# Side-chain chemistry at a nanobody interface with a thioredoxin family protein

A surface that mixes exposed hydrocarbon with charged and polar groups poses a chemical problem: a binder must cover the first without stranding the second away from water. The site considered here, formed by helices and loops of a thioredoxin family protein from Chitinophagaceae, is such a surface, and the binder is a nanobody. All structures are computed, and every effect on binding is a model's judgement of the interface rather than a measurement.

Target sequence: MPKQITTEEFQTKVTESKFLCVVKFKTKWSGASQIVEPFYKELSITYRGVANFFIVDTEHDNSLAERFGIMELPTILLFKKGTVVDHTIGLTSKQLLIEKIEHALFDNTDEKTN

Starting nanobody: EVQLQASGGGLVQAGGSLRLSCAASRSIAGMVLMGWYRQAPGKQRELVASINSDDITYYPDSVKGRFAISRDNAENTVYLQMNSLKPEDTAVYYCNTLDSDGRAFWGQGTQVTVSS

Structure prediction before any mutation:
Amino acid sequence: MPKQITTEEFQTKVTESKFLCVVKFKTKWSGASQIVEPFYKELSITYRGVANFFIVDTEHDNSLAERFGIMELPTILLFKKGTVVDHTIGLTSKQLLIEKIEHALFDNTDEKTN
Amino acid sequence: EVQLQASGGGLVQAGGSLRLSCAASRSIAGMVLMGWYRQAPGKQRELVASINSDDITYYPDSVKGRFAISRDNAENTVYLQMNSLKPEDTAVYYCNTLDSDGRAFWGQGTQVTVSS
């Protein structure tokens, strides 16, 4: 299941993680978030053990959203080794998110070092 | 360290079938994600099938219903059954695995050529 995290938790849970981190920025009430949420939960189960799924609620603390220049919600950022490697903005599909997650997990860019 | 050996490619007529095999040099029971990618000349490598440790599978729409991924932990092998092949399925096919530490391993490719 996706875990809601705070700004304080972000460093240890995301930045320092050796796993791919999928981070959804949201507010409490959004039609687009209602469409995304069911498959976000499903994918957190599908990729357990290889990717960590998080939620950042921006309603009371938007400092992370400001840090990453997020202008539209929901936005999903993919983090690998502490850096953003991909994203979606607004309404997205389950298929598109799967393709981005799989690409990030097996990205040749991370494997180009000998 | 895991070495992966993909095999089973070849020349087949459109509408035909092939089964690809990806043999691992050690147990795949500890692998949390396994998959097949393909790359046609001049195109980017694309995902065609994946399977996780709970046997949950994913296929993009371009191959859904025609391709099936499976694994056999006893043989340390991942398979891709390809049915109803089309000329656009022509590509080099690569298998990959991801271990519990997030390390990715790629096999050498096997060529699949589908003629009309």
């Amino acid at each position: 299941m996706p875990k809601q995290i705070t700004t304080e938790e972000f460093q240890t849970k995301v930045t320092e993680s050796k796993f791919l981190c999928v981070v959804k920025f949201k507010t409490k009430w959004s039609g687009a978030s209602q469409i995304v949420e069911p498959f976000y939960k499903e994918l957190s189960i599908t990729y357990r053990g290889v990717a960590n799924f998080f939620i950042v609620d921006t309603e009371h603390d938007n400092s992370l959203a400001e840090r990453f220049g997020i202008m539209e919600l929901p936005t999903i950022l993919l983090f690998k080794k502490g850096t953003v490697v991909d994203h979606t903005i607004g309404l997205t599909s389950k298929q598109l998110l799967i393709e981005k997650i799989e690409h990030a997990l097996f990205d040749n860019t991370d494997e180009k070092t000998n | 360290e895991v070495q992966l050996q993909a095999s089973g490619g070849g020349l087949v007529q459109a509408g035909g079938s092939l089964r690809l095999s990806c043999a691992a040099s050690r147990s795949i029971a500890g692998m949390v994600l396994m998959g097949w990618y393909r790359q046609a000349p001049g195109k980017q490598r694309e995902l065609v099938a994946s399977i996780n440790s709970d046997d949950i599978t994913y296929y993009p729409d371009s191959v859904k219903g025609r391709f099936a991924i499976s694994r056999d932990n006893a043989e340390n092998t991942v398979y891709l059954q390809m049915n109803s092949l089309k000329p656009e399925d022509t590509a080099v096919y690569y298998c990959n695995t991801l271990d519990s530490d997030g390390r990715a391993f790629w096999g050498q490719g096997t060529q699949v050529t589908v003629s009309s």

Numbering runs sequentially along each chain, not by an antibody scheme. Initially, the nanobody's Leu33, Tyr37, Asn96, Leu98, Ala104 and Trp106 gather around the target's Phe106, while its CDR2 loop reaches the target's Thr46 and Arg48. Each mutant carries one replacement in the nanobody and is compared with the parent sequence, meaning the best design up to that point.

## CDR3 and CDR1 facing the target's helices and loops

The first mutant has leucine in place of Asp99, a CDR3 residue that only grazes the target's Val50. The modelled interaction gets much weaker, and no reliable pose emerges. So slight a contact does not explain this, although the aspartate may help to shape its own loop.

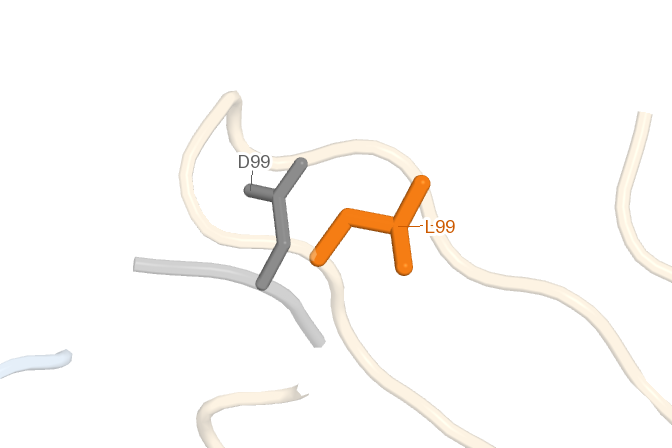
Leucine in place of Asp99, with no target residue near enough to draw; in the close-ups, old side chains are gray, new ones orange and target residues blue. The close-ups each come from a single predicted structure, whose polar contacts are dashed; some don't hold up in repeat predictions, and the text doesn't count them.

Tyrosine in place of Ala104 alters a CDR3 residue lying against the target's Phe106. The predicted effect is strongly negative. The model cannot place this mutant with confidence, perhaps because a space suited to a methyl group cannot hold a ring.

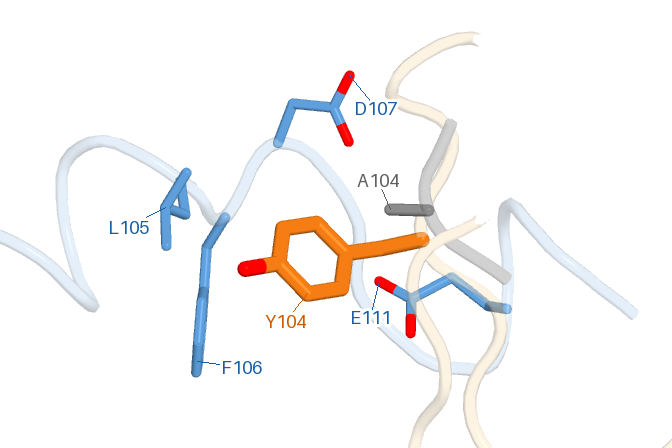
Tyrosine in place of Ala104, beside the target's Leu105, Phe106, Asp107 and Glu111.

In CDR1, Leu33 rests on the target's Tyr47 and Phe106. Isoleucine in place of Leu33 is predicted to impair binding severely, leaving no dependable pose. The two residues are isomers, so shape is the likely cause: isoleucine branches closer to the backbone.

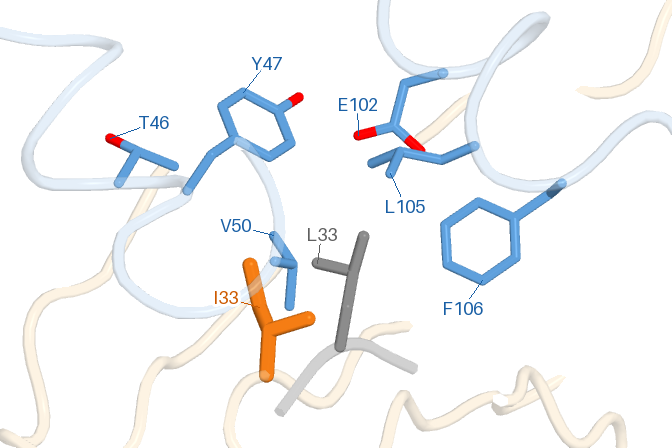
Isoleucine in place of Leu33, near the target's Tyr47, Val50, Glu102 and Phe106.

Glutamine in place of Gly102 adds a side chain where CDR3 merely brushes the target's Phe19. The modelled interaction gets much stronger, and this mutant becomes the parent sequence. The glutamine lies against Phe19 and hydrogen-bonds to the backbone of the target's Val50. Its methylene groups and amide plausibly suit a ring flanked by exposed backbone, outweighing the loss of the nanobody's Leu33 contact with Tyr47 and Leu98 contact with Val50.

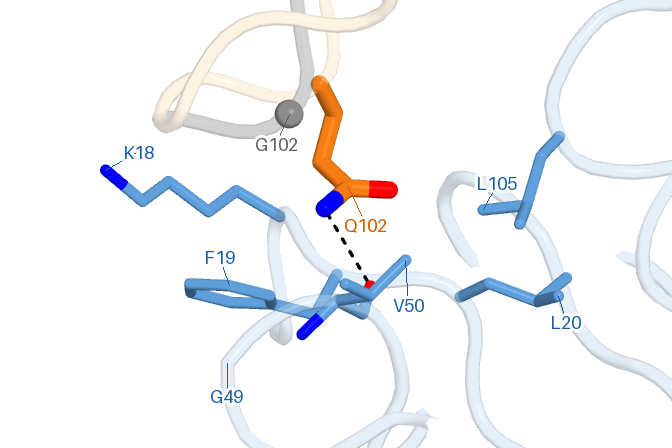
Glutamine in place of Gly102, with the target's Phe19, Leu20 and Val50.

The next mutant carries phenylalanine in place of Asn96, a CDR3 residue touching the target's Phe106. Here the predicted effect is heavily negative, and the pose becomes uncertain. Pairing aromatic rings can be favorable, but this position probably lacks the room.

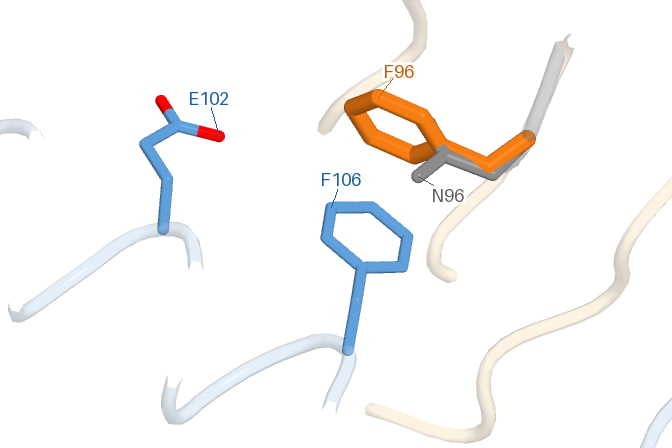
Phenylalanine in place of Asn96, overlaid on the earlier pose by the target's Glu102 and Phe106.

## CDR1 and the surroundings of the target's Glu102 and Phe106

Leucine in place of Met34 changes a CDR1 residue with no lasting target contact. The modelled interaction gets weaker. Leucine makes no steady contact either, but the nanobody's Tyr37 loses its hydrogen bond to the backbone of the target's Glu102, suggesting an indirect effect through the nanobody's internal packing.

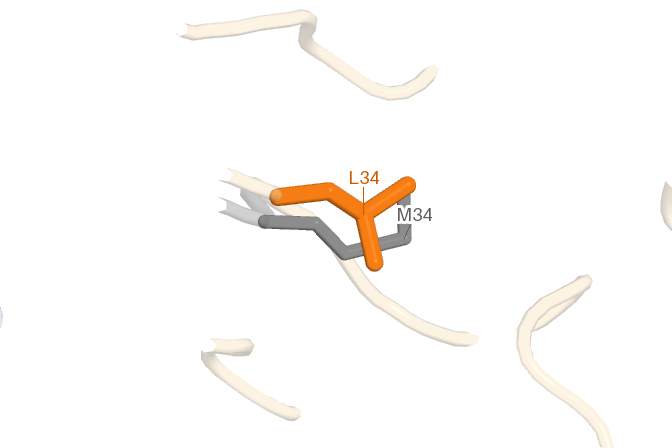
Leucine in place of Met34, with no target residue close enough to show.

Tyrosine in place of Leu33 modifies a side chain that now touches only the target's Phe106. This replacement is predicted to improve binding and joins Gln102 in the parent sequence. The tyrosine contacts the target's Val50, Glu102 and Phe106 and hydrogen-bonds to Glu102, as might be expected of a hydroxyl-bearing ring between nonpolar groups and a carboxylate.

The pose also shifts. The nanobody's Tyr37 moves its hydrogen bond from the backbone of Glu102 to the side chain, and its Asn52 gains one to the target's Ile45 backbone. Meanwhile, the nanobody's Ser50 releases Glu102, and its Leu98 leaves the target's Leu105.

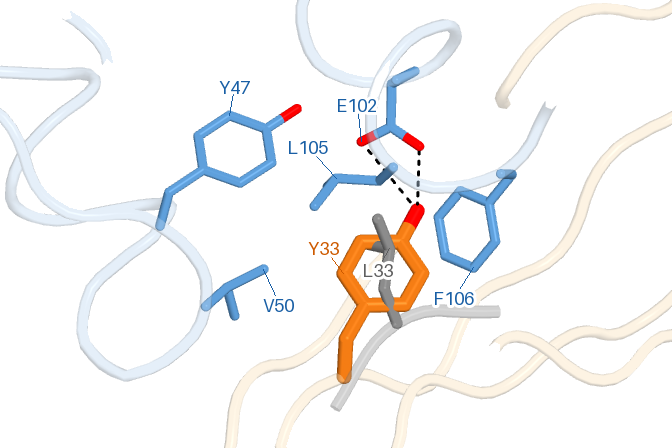
Tyrosine in place of Leu33, among the target's Tyr47, Val50, Glu102, Leu105 and Phe106.

Met31, also in CDR1, has no persistent contact with the target. With serine in place of Met31, the predicted effect is negative. Serine likewise makes none, yet the nanobody's Tyr33 trades packing on Glu102 for Tyr47, and its Asn52 loses a bond to the target's Arg48 backbone. Despite a new salt bridge from the nanobody's Arg45 to the target's Asp107, the altered loop may sit less well.

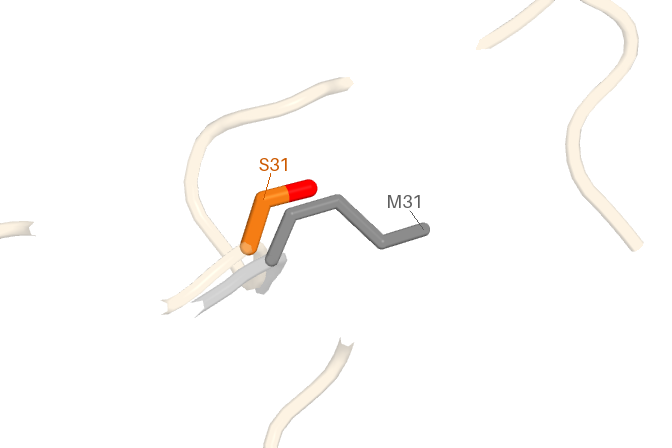
Serine in place of Met31, with no target residue within drawing range.

Tyrosine in place of Asn96 returns to the CDR3 contact with the target's Phe106. The modelled interaction weakens sharply. The ring still touches Phe106, but the nanobody's Val32 loses the target's Val50, while its Tyr33 picks up Tyr47. As with phenylalanine, bulk seems to disturb the fit.

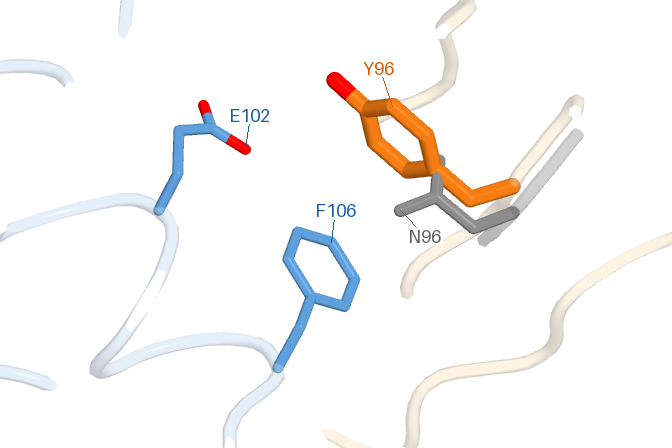
Tyrosine in place of Asn96, next to the target's Glu102 and Phe106.

## CDR2 and the target's Ile45 to Val50 segment

In CDR2, leucine in place of Ile56 reshapes a side chain resting on the target's Ile45. It is predicted to impair binding. Leucine keeps that contact, and the nanobody's Asp101 gains a salt bridge to the target's Lys18, but its Asn52 loses the bond to the Ile45 backbone. Isoleucine's branching may hold CDR2 in better register.

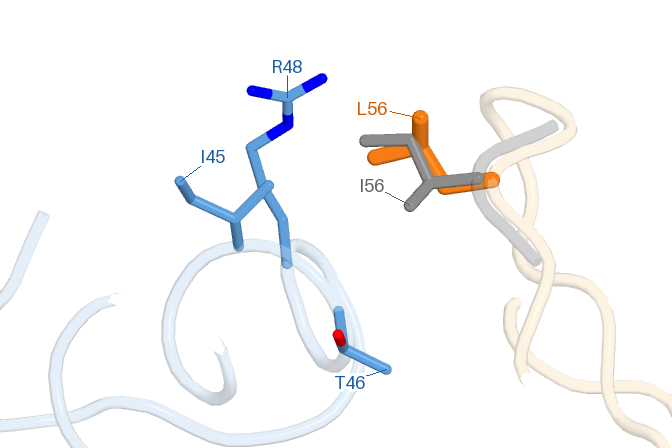
Leucine in place of Ile56, facing the target's Ile45, Thr46 and Arg48.

Phenylalanine in place of Tyr33 removes the hydroxyl from a residue that contacts the target's Val50 and Phe106 and bonds to Glu102. The predicted effect is strongly negative. The ring touches Tyr47, Val50 and Phe106 but no longer engages Glu102, and the nanobody's Asn52 loses backbone bonds to the target's Thr46 and Arg48. The hydroxyl therefore appears to help position the wider interface.

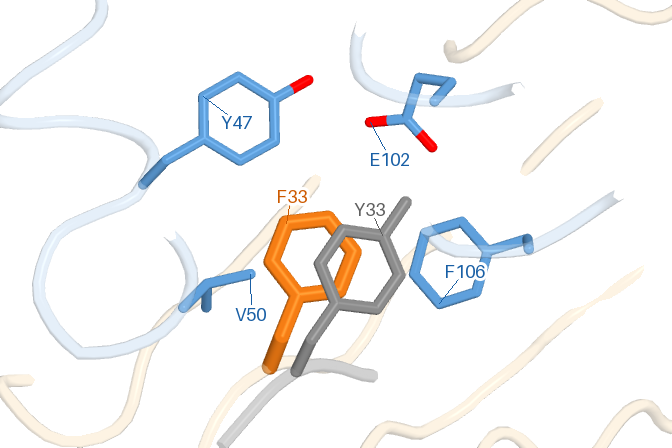
Phenylalanine in place of Tyr33, with the target's Tyr47, Val50, Glu102 and Phe106.

Leu98 of CDR3 lies on the target's Phe106. With tyrosine in place of Leu98, the modelled interaction gets far weaker. The pose moves, the new ring settles on the target's Val50 instead, and the nanobody loses both Val32's contact with Val50 and Tyr33's hold on Glu102. The larger side chain probably displaces its neighbors.

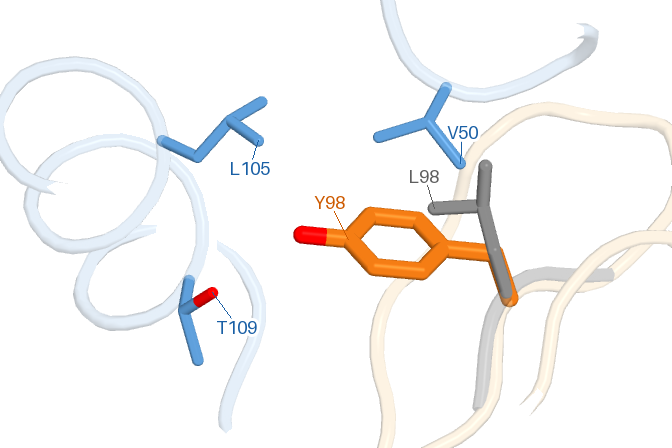
Tyrosine in place of Leu98, with the old binder overlaid on the new pose near the target's Val50, Leu105 and Thr109.

Tryptophan in place of Asp54 changes a CDR2 residue that began in a salt bridge with the target's Arg48 but now scarcely reaches it. Predicted binding is essentially unchanged, and the parent sequence keeps aspartate. The indole lies on the target's Arg48 and Gly49, while the nanobody's Asn52 loses its bond to the Arg48 backbone. Gain and loss may simply cancel.

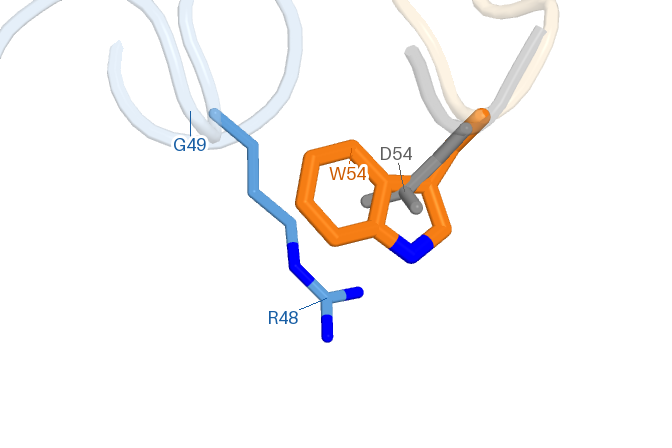
Tryptophan in place of Asp54, alongside the target's Arg48 and Gly49.

## The contacts of nanobody positions 96 and 33

Leucine in place of Asn96 puts a nonpolar side chain of similar size at the contact with the target's Phe106. The predicted effect is negative. Leucine retains the contact and some packing appears elsewhere, but the nanobody's Val32 leaves Val50, its Tyr33 stops packing on Glu102, and its Asn52 releases the Arg48 backbone. Asparagine's polarity may thus matter alongside its compactness.

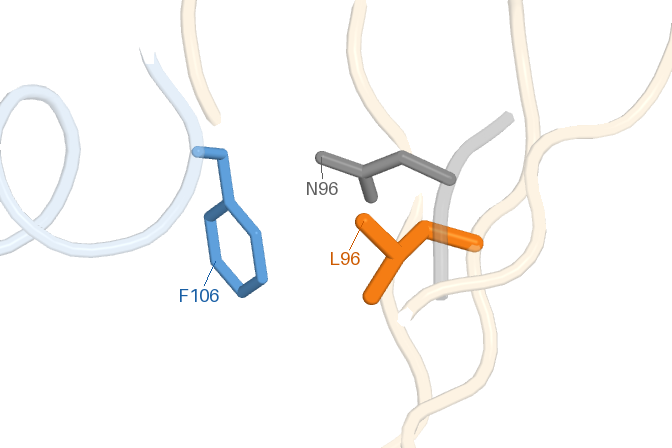
Leucine in place of Asn96, against the target's Phe106.

Aspartate in place of Tyr33 brings a short, charged group to the position serving the target's Val50, Glu102 and Phe106. The modelled interaction becomes much weaker, with no trustworthy pose. Aspartate would offer little nonpolar cover and probably repels Glu102.

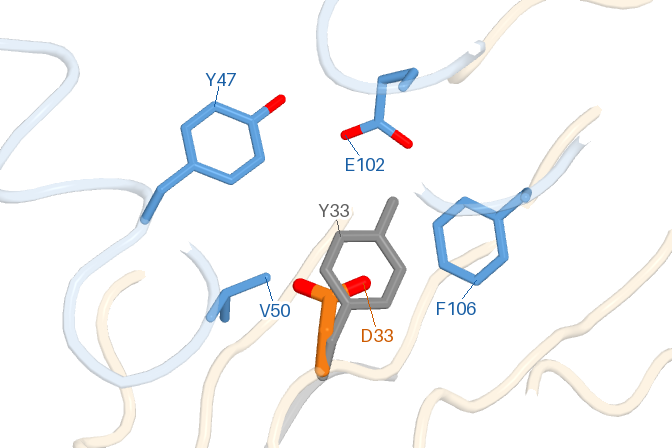
Aspartate in place of Tyr33, overlaid on the earlier pose near the target's Tyr47, Val50, Glu102 and Phe106.

Methionine in place of Tyr33 offers a flexible chain to those same target residues. A large impairment of binding is predicted. Methionine reaches Tyr47 and Val50 but neither Glu102 nor Phe106, and the nanobody's Asn52 loses the Ile45 backbone. A new bond from the nanobody's Trp106 to the backbone of the target's Phe106 apparently cannot compensate.

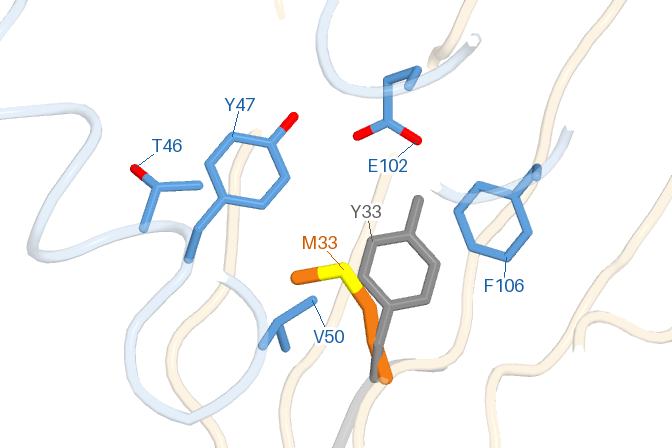
Methionine in place of Tyr33, amid the target's Thr46, Tyr47, Val50, Glu102 and Phe106.

Histidine in place of Tyr33 substitutes a smaller polar ring for the one contacting the target's Val50, Glu102 and Phe106. The predicted effect is strongly negative. Histidine touches Tyr47, Val50 and Phe106 and still hydrogen-bonds to Glu102, but the nanobody's Ile56 leaves Ile45 and its Asn52 releases the Arg48 backbone. That hydrogen bond alone seems insufficient, and tyrosine's longer reach may be what keeps CDR2 seated.

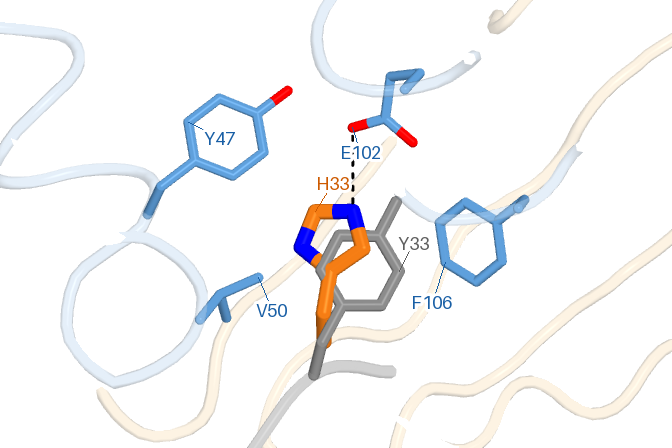
Histidine in place of Tyr33, near the target's Tyr47, Val50, Glu102 and Phe106.

## What the target asks of a binder

The best design carries tyrosine in place of Leu33 and glutamine in place of Gly102. Its interface is modelled with confidence, and its predicted binding is much stronger than that of the starting nanobody.

Final nanobody: EVQLQASGGGLVQAGGSLRLSCAASRSIAGMVYMGWYRQAPGKQRELVASINSDDITYYPDSVKGRFAISRDNAENTVYLQMNSLKPEDTAVYYCNTLDSDQRAFWGQGTQVTVSS

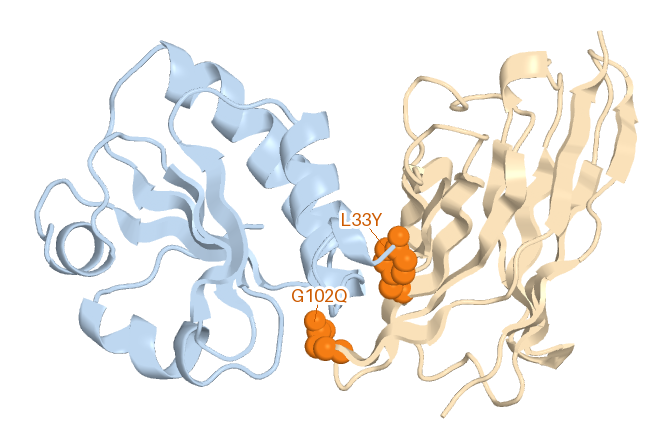
The final complex, with the target pale blue, the nanobody pale orange and the replaced side chains as orange spheres.

The predictions favor tyrosine at nanobody position 33, covering the target's Val50 and Phe106 while bonding to Glu102 together with the nanobody's Tyr37. At position 102 they favor glutamine, which in the final model lies on the target's Phe19 and bonds to the backbone of Leu20 and Val50. Around the target's Phe106, they prefer the nanobody's compact Asn96, Leu98 and Ala104, alongside Trp106. In CDR2, Asn52 engages the backbone of the target's Ile45, Thr46 and Arg48, isoleucine is preferred to leucine at position 56, and position 54 tolerates either aspartate or tryptophan.

They disfavor aromatic rings at nanobody positions 96, 98 and 104, leucine at 96, and every tested alternative to tyrosine at 33. They also caution against assuming that the nanobody's Met31, Met34 and Asp99 are free to vary merely because they make little or no contact with the target.